Q: The target is a SixA phosphatase family protein from Thermoproteaceae: MAEVLHSGKARARQTAEIFSRRLGAPVRKVDGLAPNDDPRIWASRAEALAADVMLVGHLPHLSRLASLLLVGDPQREVVKFRYSGVARLERGEAGWRLAWYVTPDIAP

The starting nanobody, numbered sequentially along its chain, is: QVQLQESGGGLVQAGGSLRLSCTYSGQSFSNYYMGWFRQAPGKERETVATIGPYDDYAQYADAVKGRFTISRDNAKDTVYLEMNSLKPEDTAVYYCASKDATRLGGYYDNWGQGTQVTVSS

Modelled complex:
């Protein structure tokens, strides 16, 4: 994990700092992760990535971003984010896939 | 056919600076994500920096943050890597690569021939 990126809002920053400590990855504030930001901003940035990042943001933006990457339509919900859930999306040759989804209370 | 050509490599002393350029030949440069990658002898190729066609956001490898800057000039069909405070461990062949931005998914799959950067102690 190269970085943990967050919206700058207190809840997202605090969550990102917890994940930064657990993952051993630096934390940084970025634009484009606010609750109602255009999901195309981070979809485009994610398409440019060549290393893993974690995005700590808010609903409905995270749901719209995941839907845009996975099925090309930000309004077609395909990951139902629940409180404290983490989704891993992977970019492959034919598009993006959901590799897994977990919540902290499922982890052993 | 789309081709990428790197230039600006060379020998430099530790602490020095270099600017690499990668010229894209083809149509619609703005339809591509661009990146710089490097490979040292006996090591796997690694990401240095990537940048999209739509905004200034760039991803950097941790080892180069604060020292290297990627940029692109869509009017000149060129991507740059400004390398400052160079260290001997930055010695590698540096490659420019592109990824199609007109669809979701895919890999950096169009590569230049590379330019050698050697940083002496």
């Amino acid at each position: 994990m190269a970085e943990v990126l967050h919206s700058g809002k207190a809840r997202a920053r605090q969550t990102a700092e917890i994940f930064s400590r657990r993952l051993g990855a630096p934390v940084r504030k970025v634009d484009g992760l606010a609750p109602n930001d255009d999901p195309r901003i981070w979809a485009s940035r994610a398409e440019a990535l060549a290393a893993d990042v974690m995005l700590v943001g808010h609903l409905p933006h995270l749901s719209r971003l995941a839907s845009l990457l996975l099925v090309g339509d930000p309004q077609r919900e395909v990951v139902k984010f629940r409180y404290s859930g983490v989704a891993r999306l992977e970019r492959g040759e034919a598009g993006w896939r959901l590799a897994w989804y977990v919540t902290p209370d499922i982890a052993p | 056919q789309v081709q990428l050509q790197e230039s600006g490599g060379g020998l430099v002393q530790a602490g020095g600076s270099l600017r690499l350029s990668c010229t894209y030949s083809g149509q619609s440069f703005s339809n591509y994500y661009m990146g710089w990658f490097r490979q040292a002898p006996g090591k796997e190729r690694e990401t240095v920096a990537t940048i999209g066609p739509y905004d200034d956001y760039a991803q950097y490898a941790d080892a180069v943050k604060g020292r290297f800057t990627i940029s692109r000039d869509n009017a000149k069909d060129t991507v740059y890597l400004e390398m400052n405070s160079l260290k001997p461990e930055d010695t590698a062949v540096y490659y420019c690569a592109s990824k199609d931005a007109t669809r979701l998914g895919g890999y950096y799959d169009n590569w230049g021939q590379g330019t050698q950067v050697t940083v002496s102690s």

A: All structures and binding outcomes here are computed predictions rather than laboratory measurements.

Q: How would p.Lys99Asn and p.Tyr107Trp, in the binder's CDR3, change its engagement with the target?

A: Predicted engagement is far weaker. Binder Lys99 originally forms a salt bridge with target Glu47 and hydrogen-bonds to its backbone, while binder Tyr107 rests against target Gly92 and Glu93. The variant cannot be placed reliably. Short, neutral asparagine cannot keep the salt bridge, though the bulkier tryptophan may also matter.

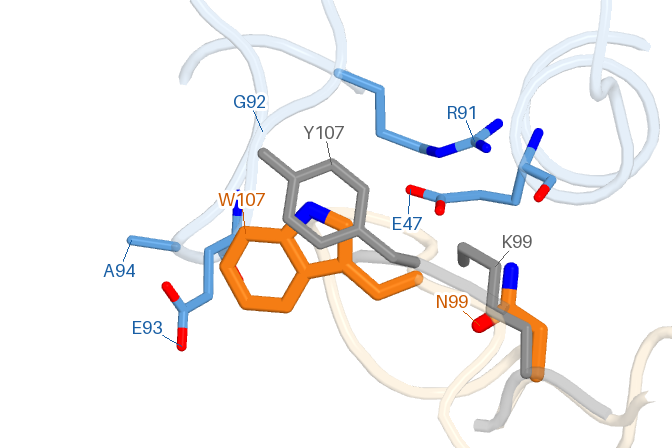
Swaps p.Lys99Asn and p.Tyr107Trp are overlaid on the earlier pose, with old side chains gray, new ones orange, and target residues, including Glu47 and Glu93, blue. Here and below, any dashes link polar atoms that lie close in one sampled model; the description keeps to bonds found in a majority of the models.

Q: Are p.Tyr57Leu and p.Ala58Asp, in CDR2, favourable for binding?

A: No, they are predicted to be strongly unfavourable. Binder Tyr57 lies against target Trp42 and Arg45; leucine keeps Arg45 but trades Trp42 for Ser44, suggesting that an aromatic ring fits better. Binder Ala58 grazes target Arg28, whereas aspartate finds no lasting partner. The salt bridge from binder Asp55 to target Arg45 also disappears.

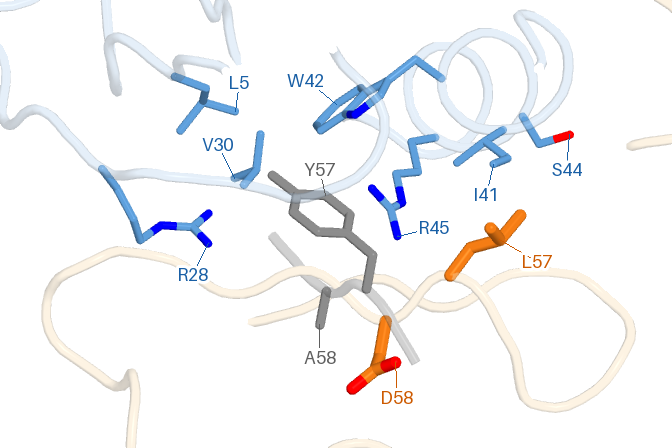
Swaps p.Tyr57Leu and p.Ala58Asp appear beside target Arg28, Trp42 and Arg45.

Q: Is the CDR3 variant with p.Leu104Arg and p.Gly106Leu predicted to be the better binder?

A: No, it is predicted to be far worse. Binder Leu104 touches target Glu47 and Leu69, and the backbone of binder Gly106 hydrogen-bonds to target Arg91 and Gly92. A side chain at 106 may obstruct that close approach, but the variant has no dependable pose to confirm it.

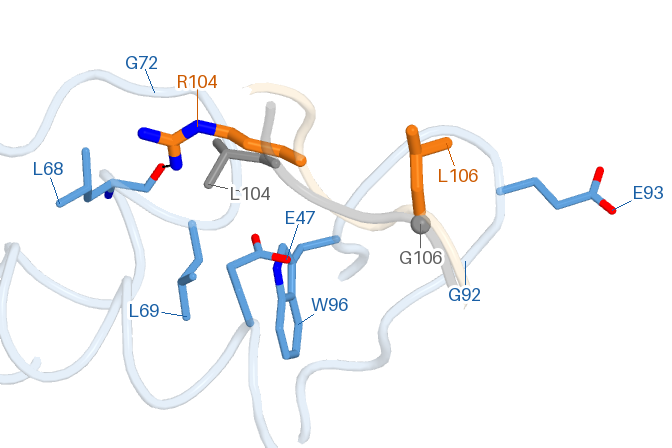
Swaps p.Leu104Arg and p.Gly106Leu appear with target Glu47, Leu69 and Gly92.

Q: Would p.Asp55Glu in CDR2 and p.Lys99Glu in CDR3 strengthen the binder's grip?

A: No, the modelled grip weakens greatly. Binder Asp55 and Lys99 pair with target Arg45 and Glu47, respectively. One swap lengthens an acid, and the other reverses a charge, plausibly repelling target Glu47. The new contacts are uncertain.

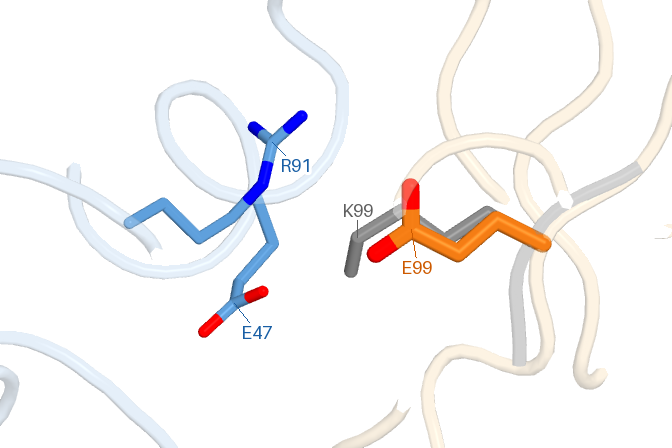
Swap p.Lys99Glu is overlaid on the earlier pose beside target Glu47 and Arg91.

Q: Do p.Thr50Ser and p.Tyr54Gly, in CDR2, make the association more or less stable?

A: It is predicted to be less stable. Serine keeps the hydrogen bond from binder Thr50 to the backbone of target Ala48, but glycine gives up binder Tyr54's packing against target Ser44. That loss may explain the decline, despite a new hydrogen bond between binder Tyr57 and target Arg28.

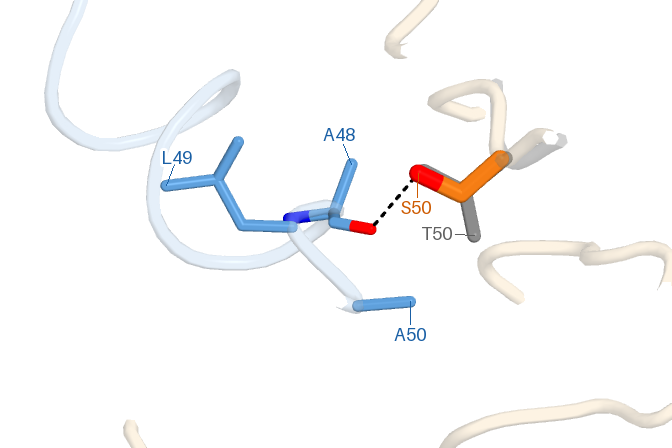
Swap p.Thr50Ser appears beside target Ala48, Leu49 and Ala50.

Q: What consequence do p.Tyr57Phe in CDR2 and p.Leu104Arg in CDR3 have for binding?

A: Predicted binding becomes stronger, and this variant replaces the start as the parent sequence. Binder Phe57 preserves the ring's contacts with target Trp42 and Arg45. Binder Arg104 gives up leucine's contact with target Glu47, but lies along Leu69, Val71 and Gly72 and hydrogen-bonds to the backbones of Leu69 and Leu70. Arginine's reach and hydrogen-bond donors probably suit these carbonyls, although neither swap is isolated. This also points toward p.Gly106Leu as the problem in the earlier pairing.

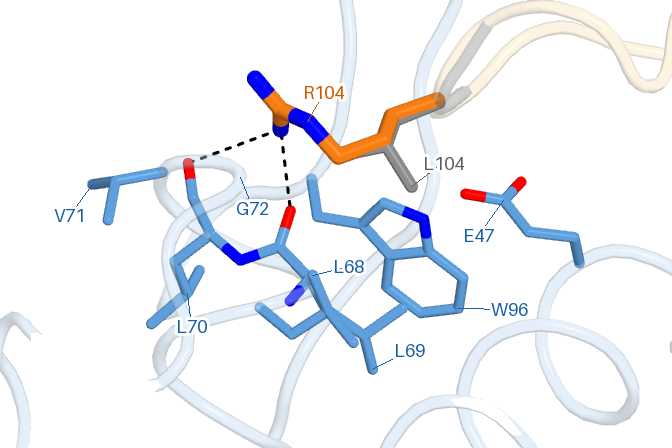
Swap p.Leu104Arg appears with target Leu69, Leu70, Val71 and Gly72.

Q: How would p.Thr50Lys and p.Lys99Tyr change this parent sequence's engagement?

A: Engagement is predicted to fall sharply, with no reliable placement. Lysine may be too long where binder Thr50 meets target Ala48, and tyrosine lacks the charge that pairs binder Lys99 with target Glu47.

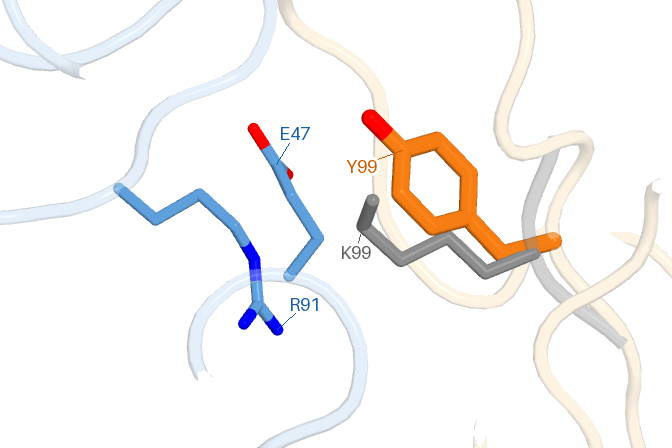
Swap p.Lys99Tyr is overlaid on the earlier pose near target Glu47 and Arg91.

Q: Is p.Thr50Tyr, with p.Arg103Lys in CDR3, a favourable change?

A: No, the prediction is strongly unfavourable. Binder Tyr50 touches target Ala48 without threonine's hydrogen bond. Binder Lys103 loses arginine's bond to the backbone of target Glu93 and only brushes Glu47. Binder Tyr54, Asp55 and Phe57 also lose interactions with target Ser44, Arg45 and Trp42, respectively, suggesting that the large ring displaces CDR2.

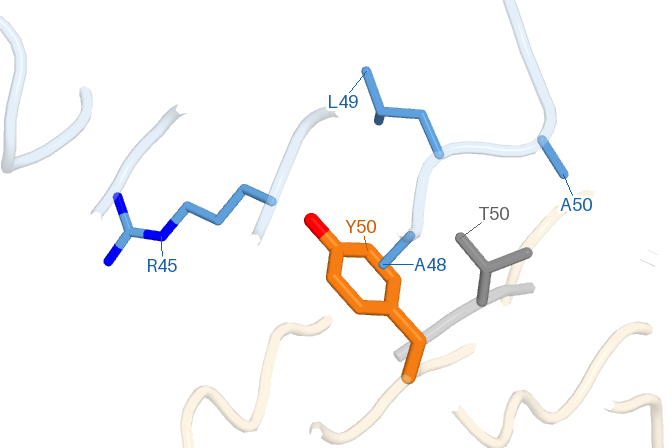
Swap p.Thr50Tyr appears beside target Arg45, Ala48 and Leu49.

Q: Is the variant with p.Lys99Tyr and p.Arg104Tyr predicted to bind better?

A: No, it is predicted to bind far worse, and its position is unresolved. Tyrosines probably replace neither binder Lys99's salt bridge to target Glu47 nor binder Arg104's bonds to the target backbone at Leu69 and Leu70.

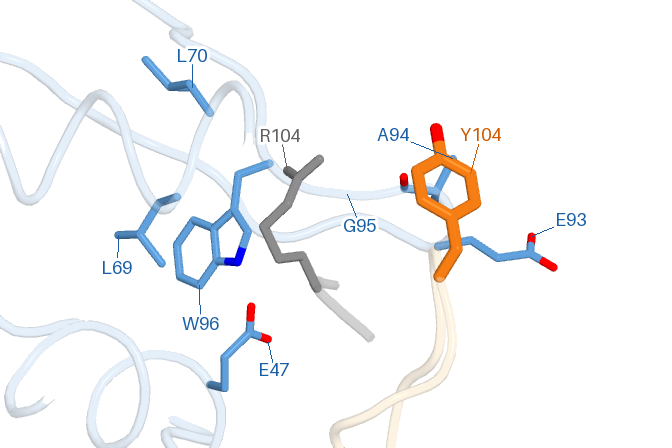
Swap p.Arg104Tyr is overlaid on the earlier pose near target Leu69, Leu70 and Trp96.

Q: Would p.Lys99Arg and p.Arg104Asp tighten the grip?

A: No, the computed grip is much weaker, with no trustworthy pose. Binder Arg99 keeps a positive charge for target Glu47 but changes its shape. Binder Asp104 is short and cannot donate arginine's hydrogen bonds to the target backbone. Either could be responsible.

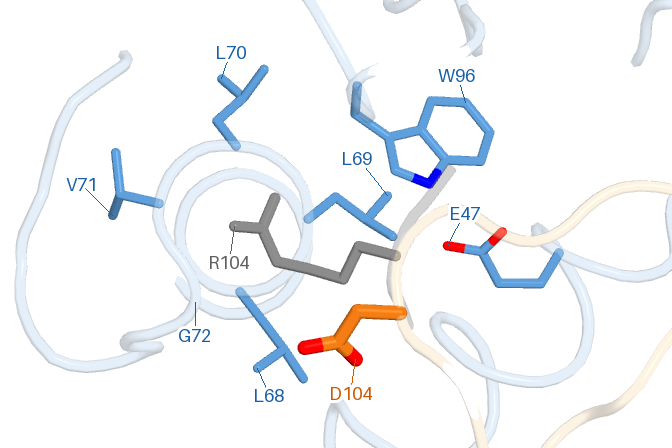
Swap p.Arg104Asp appears with target Glu47, Leu69 and Leu70.

Q: Do p.Gly52Phe in CDR2 and p.Gly106Ser in CDR3 make the association more or less stable?

A: It is predicted to be far less stable. Binder Gly52 skims target Ala48, while binder Gly106 bonds through its backbone to target Arg91 and Gly92. Both sites may lack room for a side chain, though the variant's contacts remain unclear.

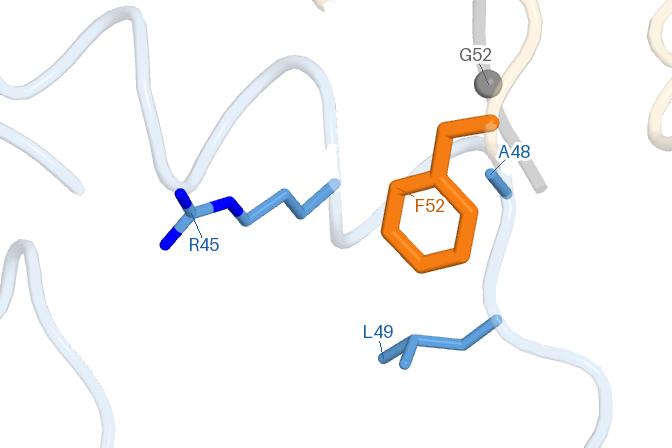
Swap p.Gly52Phe appears beside target Arg45, Ala48 and Leu49.

Q: What do p.Tyr33Asp in CDR1 and p.Arg103Lys in CDR3 do to binding?

A: Predicted binding strengthens, and this becomes the parent sequence. Binder Asp33 keeps tyrosine's contact with target Ala48 but loses Glu47, while binder Lys103 again gives up the bond to target Glu93. Elsewhere, the backbone of binder Ala58 gains a hydrogen bond to target Arg28, and binder Asp62 meets target Pro26, but binder Gln59 loses its bonds to target Ala50 and Ala51. These mixed changes do not clearly explain the gain.

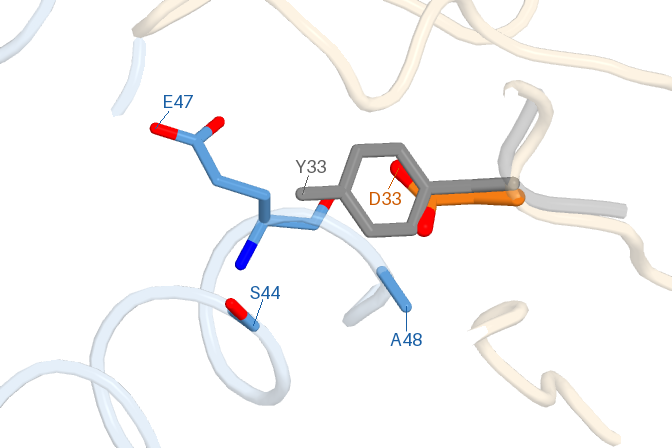
Swap p.Tyr33Asp appears with target Ser44, Glu47 and Ala48.

Q: How would p.Thr50Leu and p.Lys99Thr alter engagement?

A: Modelled engagement is much weaker. Binder Leu50 touches target Ala48 without the hydrogen bond, and binder Thr99 loses target Glu47, merely grazing Ser44. The binder shifts: its Asp33 gains a salt bridge with target Arg45, but its framework residues Phe37 and Thr47 lose their packing and hydrogen bond, respectively, with target Ala50. The replaced side chains may therefore help hold the binder in position.

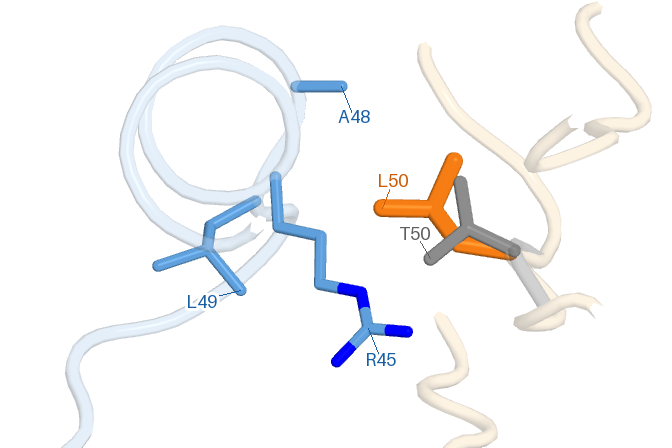
Swap p.Thr50Leu appears near target Arg45 and Ala48, with the old binder overlaid on the new pose.

Q: Are p.Lys99Leu and p.Tyr107Ser favourable?

A: No, they are predicted to be very unfavourable, and no convincing pose emerges. Leucine cannot reproduce binder Lys99's charge pairing with target Glu47, and serine probably covers less of target Gly92 and Glu93 than binder Tyr107 does.

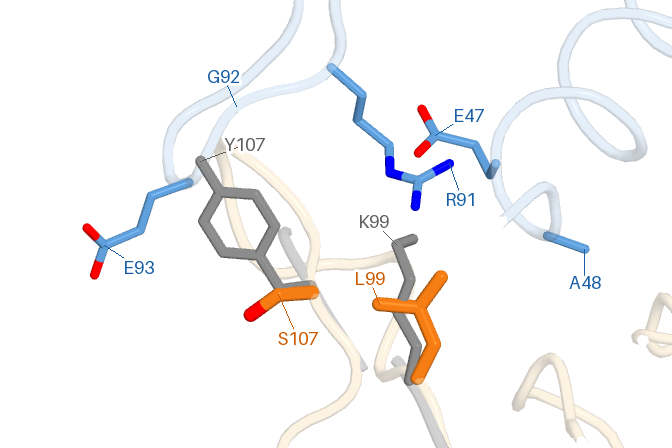
Swaps p.Lys99Leu and p.Tyr107Ser are overlaid on the earlier pose near target Glu47, Gly92 and Glu93.

Q: Is the variant with p.Gly52Ala and p.Arg104Gln expected to be the better binder?

A: No, it is expected to be far worse, with uncertain contacts. Even a methyl group at binder position 52 might crowd target Ala48. Glutamine can donate hydrogen bonds, but may not reach the target backbone as binder Arg104 does.

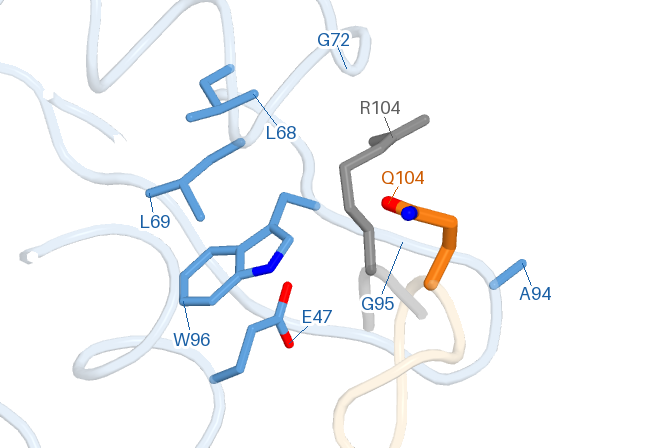
Swap p.Arg104Gln is overlaid on the earlier pose near target Leu69, Gly72 and Trp96.

Q: Would p.Thr50Lys and p.Gly106Lys strengthen the grip?

A: No, the predicted grip is far weaker. In the parent sequence, binder Thr50 bonds to target Ala48, and binder Gly106 to target Arg91, Gly92 and Glu93. Long, charged side chains plausibly disrupt both close approaches, though the variant cannot be positioned with confidence.

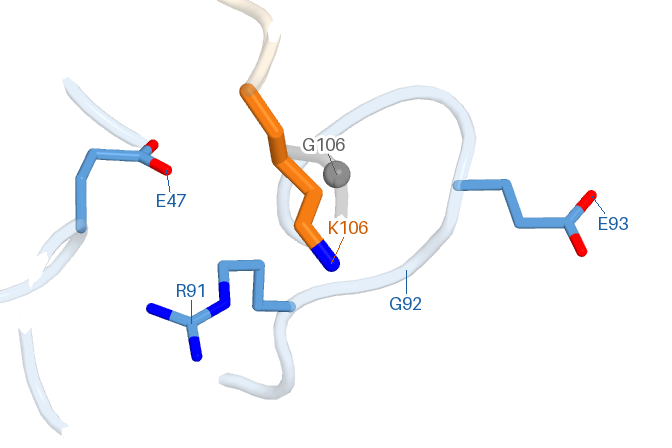
Swap p.Gly106Lys appears beside target Arg91, Gly92 and Glu93.

Q: Do p.Tyr54Leu and p.Arg104Leu make the association more or less stable?

A: The modelled association is far less stable, without a settled pose. Leucine may fit target Ser44 less well than binder Tyr54, and cannot make binder Arg104's side-chain bonds to target Leu69 and Leu70. The starting binder does dock with Leu104, so that swap alone may not explain the result.

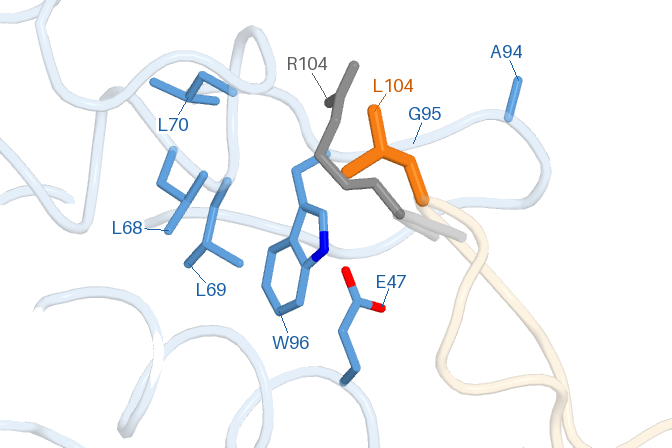
Swap p.Arg104Leu is overlaid on the earlier pose near target Glu47, Leu69 and Leu70.

Q: Which design comes out best overall?

A: The one carrying p.Tyr33Asp, p.Tyr57Phe, p.Arg103Lys and p.Leu104Arg, which has a confidently modelled interface and is predicted to bind far better than the start: QVQLQESGGGLVQAGGSLRLSCTYSGQSFSNYDMGWFRQAPGKERETVATIGPYDDFAQYADAVKGRFTISRDNAKDTVYLEMNSLKPEDTAVYYCASKDATKRGGYYDNWGQGTQVTVSS

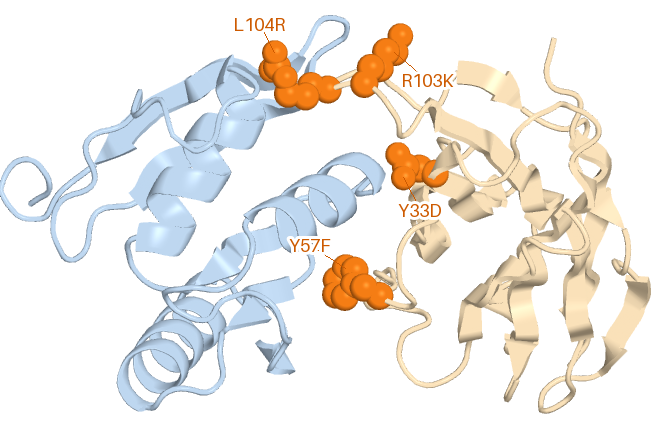
The final complex shows the target in pale blue and the binder in pale orange, with side chains changed from the start as orange spheres.

Q: What does this target want from a binder?

A: In the binder's CDR3, the predictions favour Lys99 to pair with target Glu47, Arg104 to reach the target backbone at Leu69 and Leu70, and Gly106 with aromatic Tyr107 to lie close against target Gly92 and Glu93.

In CDR2, they favour small, hydrogen-bonding Thr50 and bare Gly52 beside target Ala48, Tyr54 against target Ser44, acidic Asp55 opposite target Arg45, and a ring at 57 against target Trp42. Binder Phe37 and Thr47 add framework contacts with target Ala50, while binder positions 33 and 103 accept some change.

The predictions argue against replacing binder Lys99, adding bulk at 50, or giving side chains to 52 and 106. Because every variant carries paired swaps, each single-position preference remains an inference.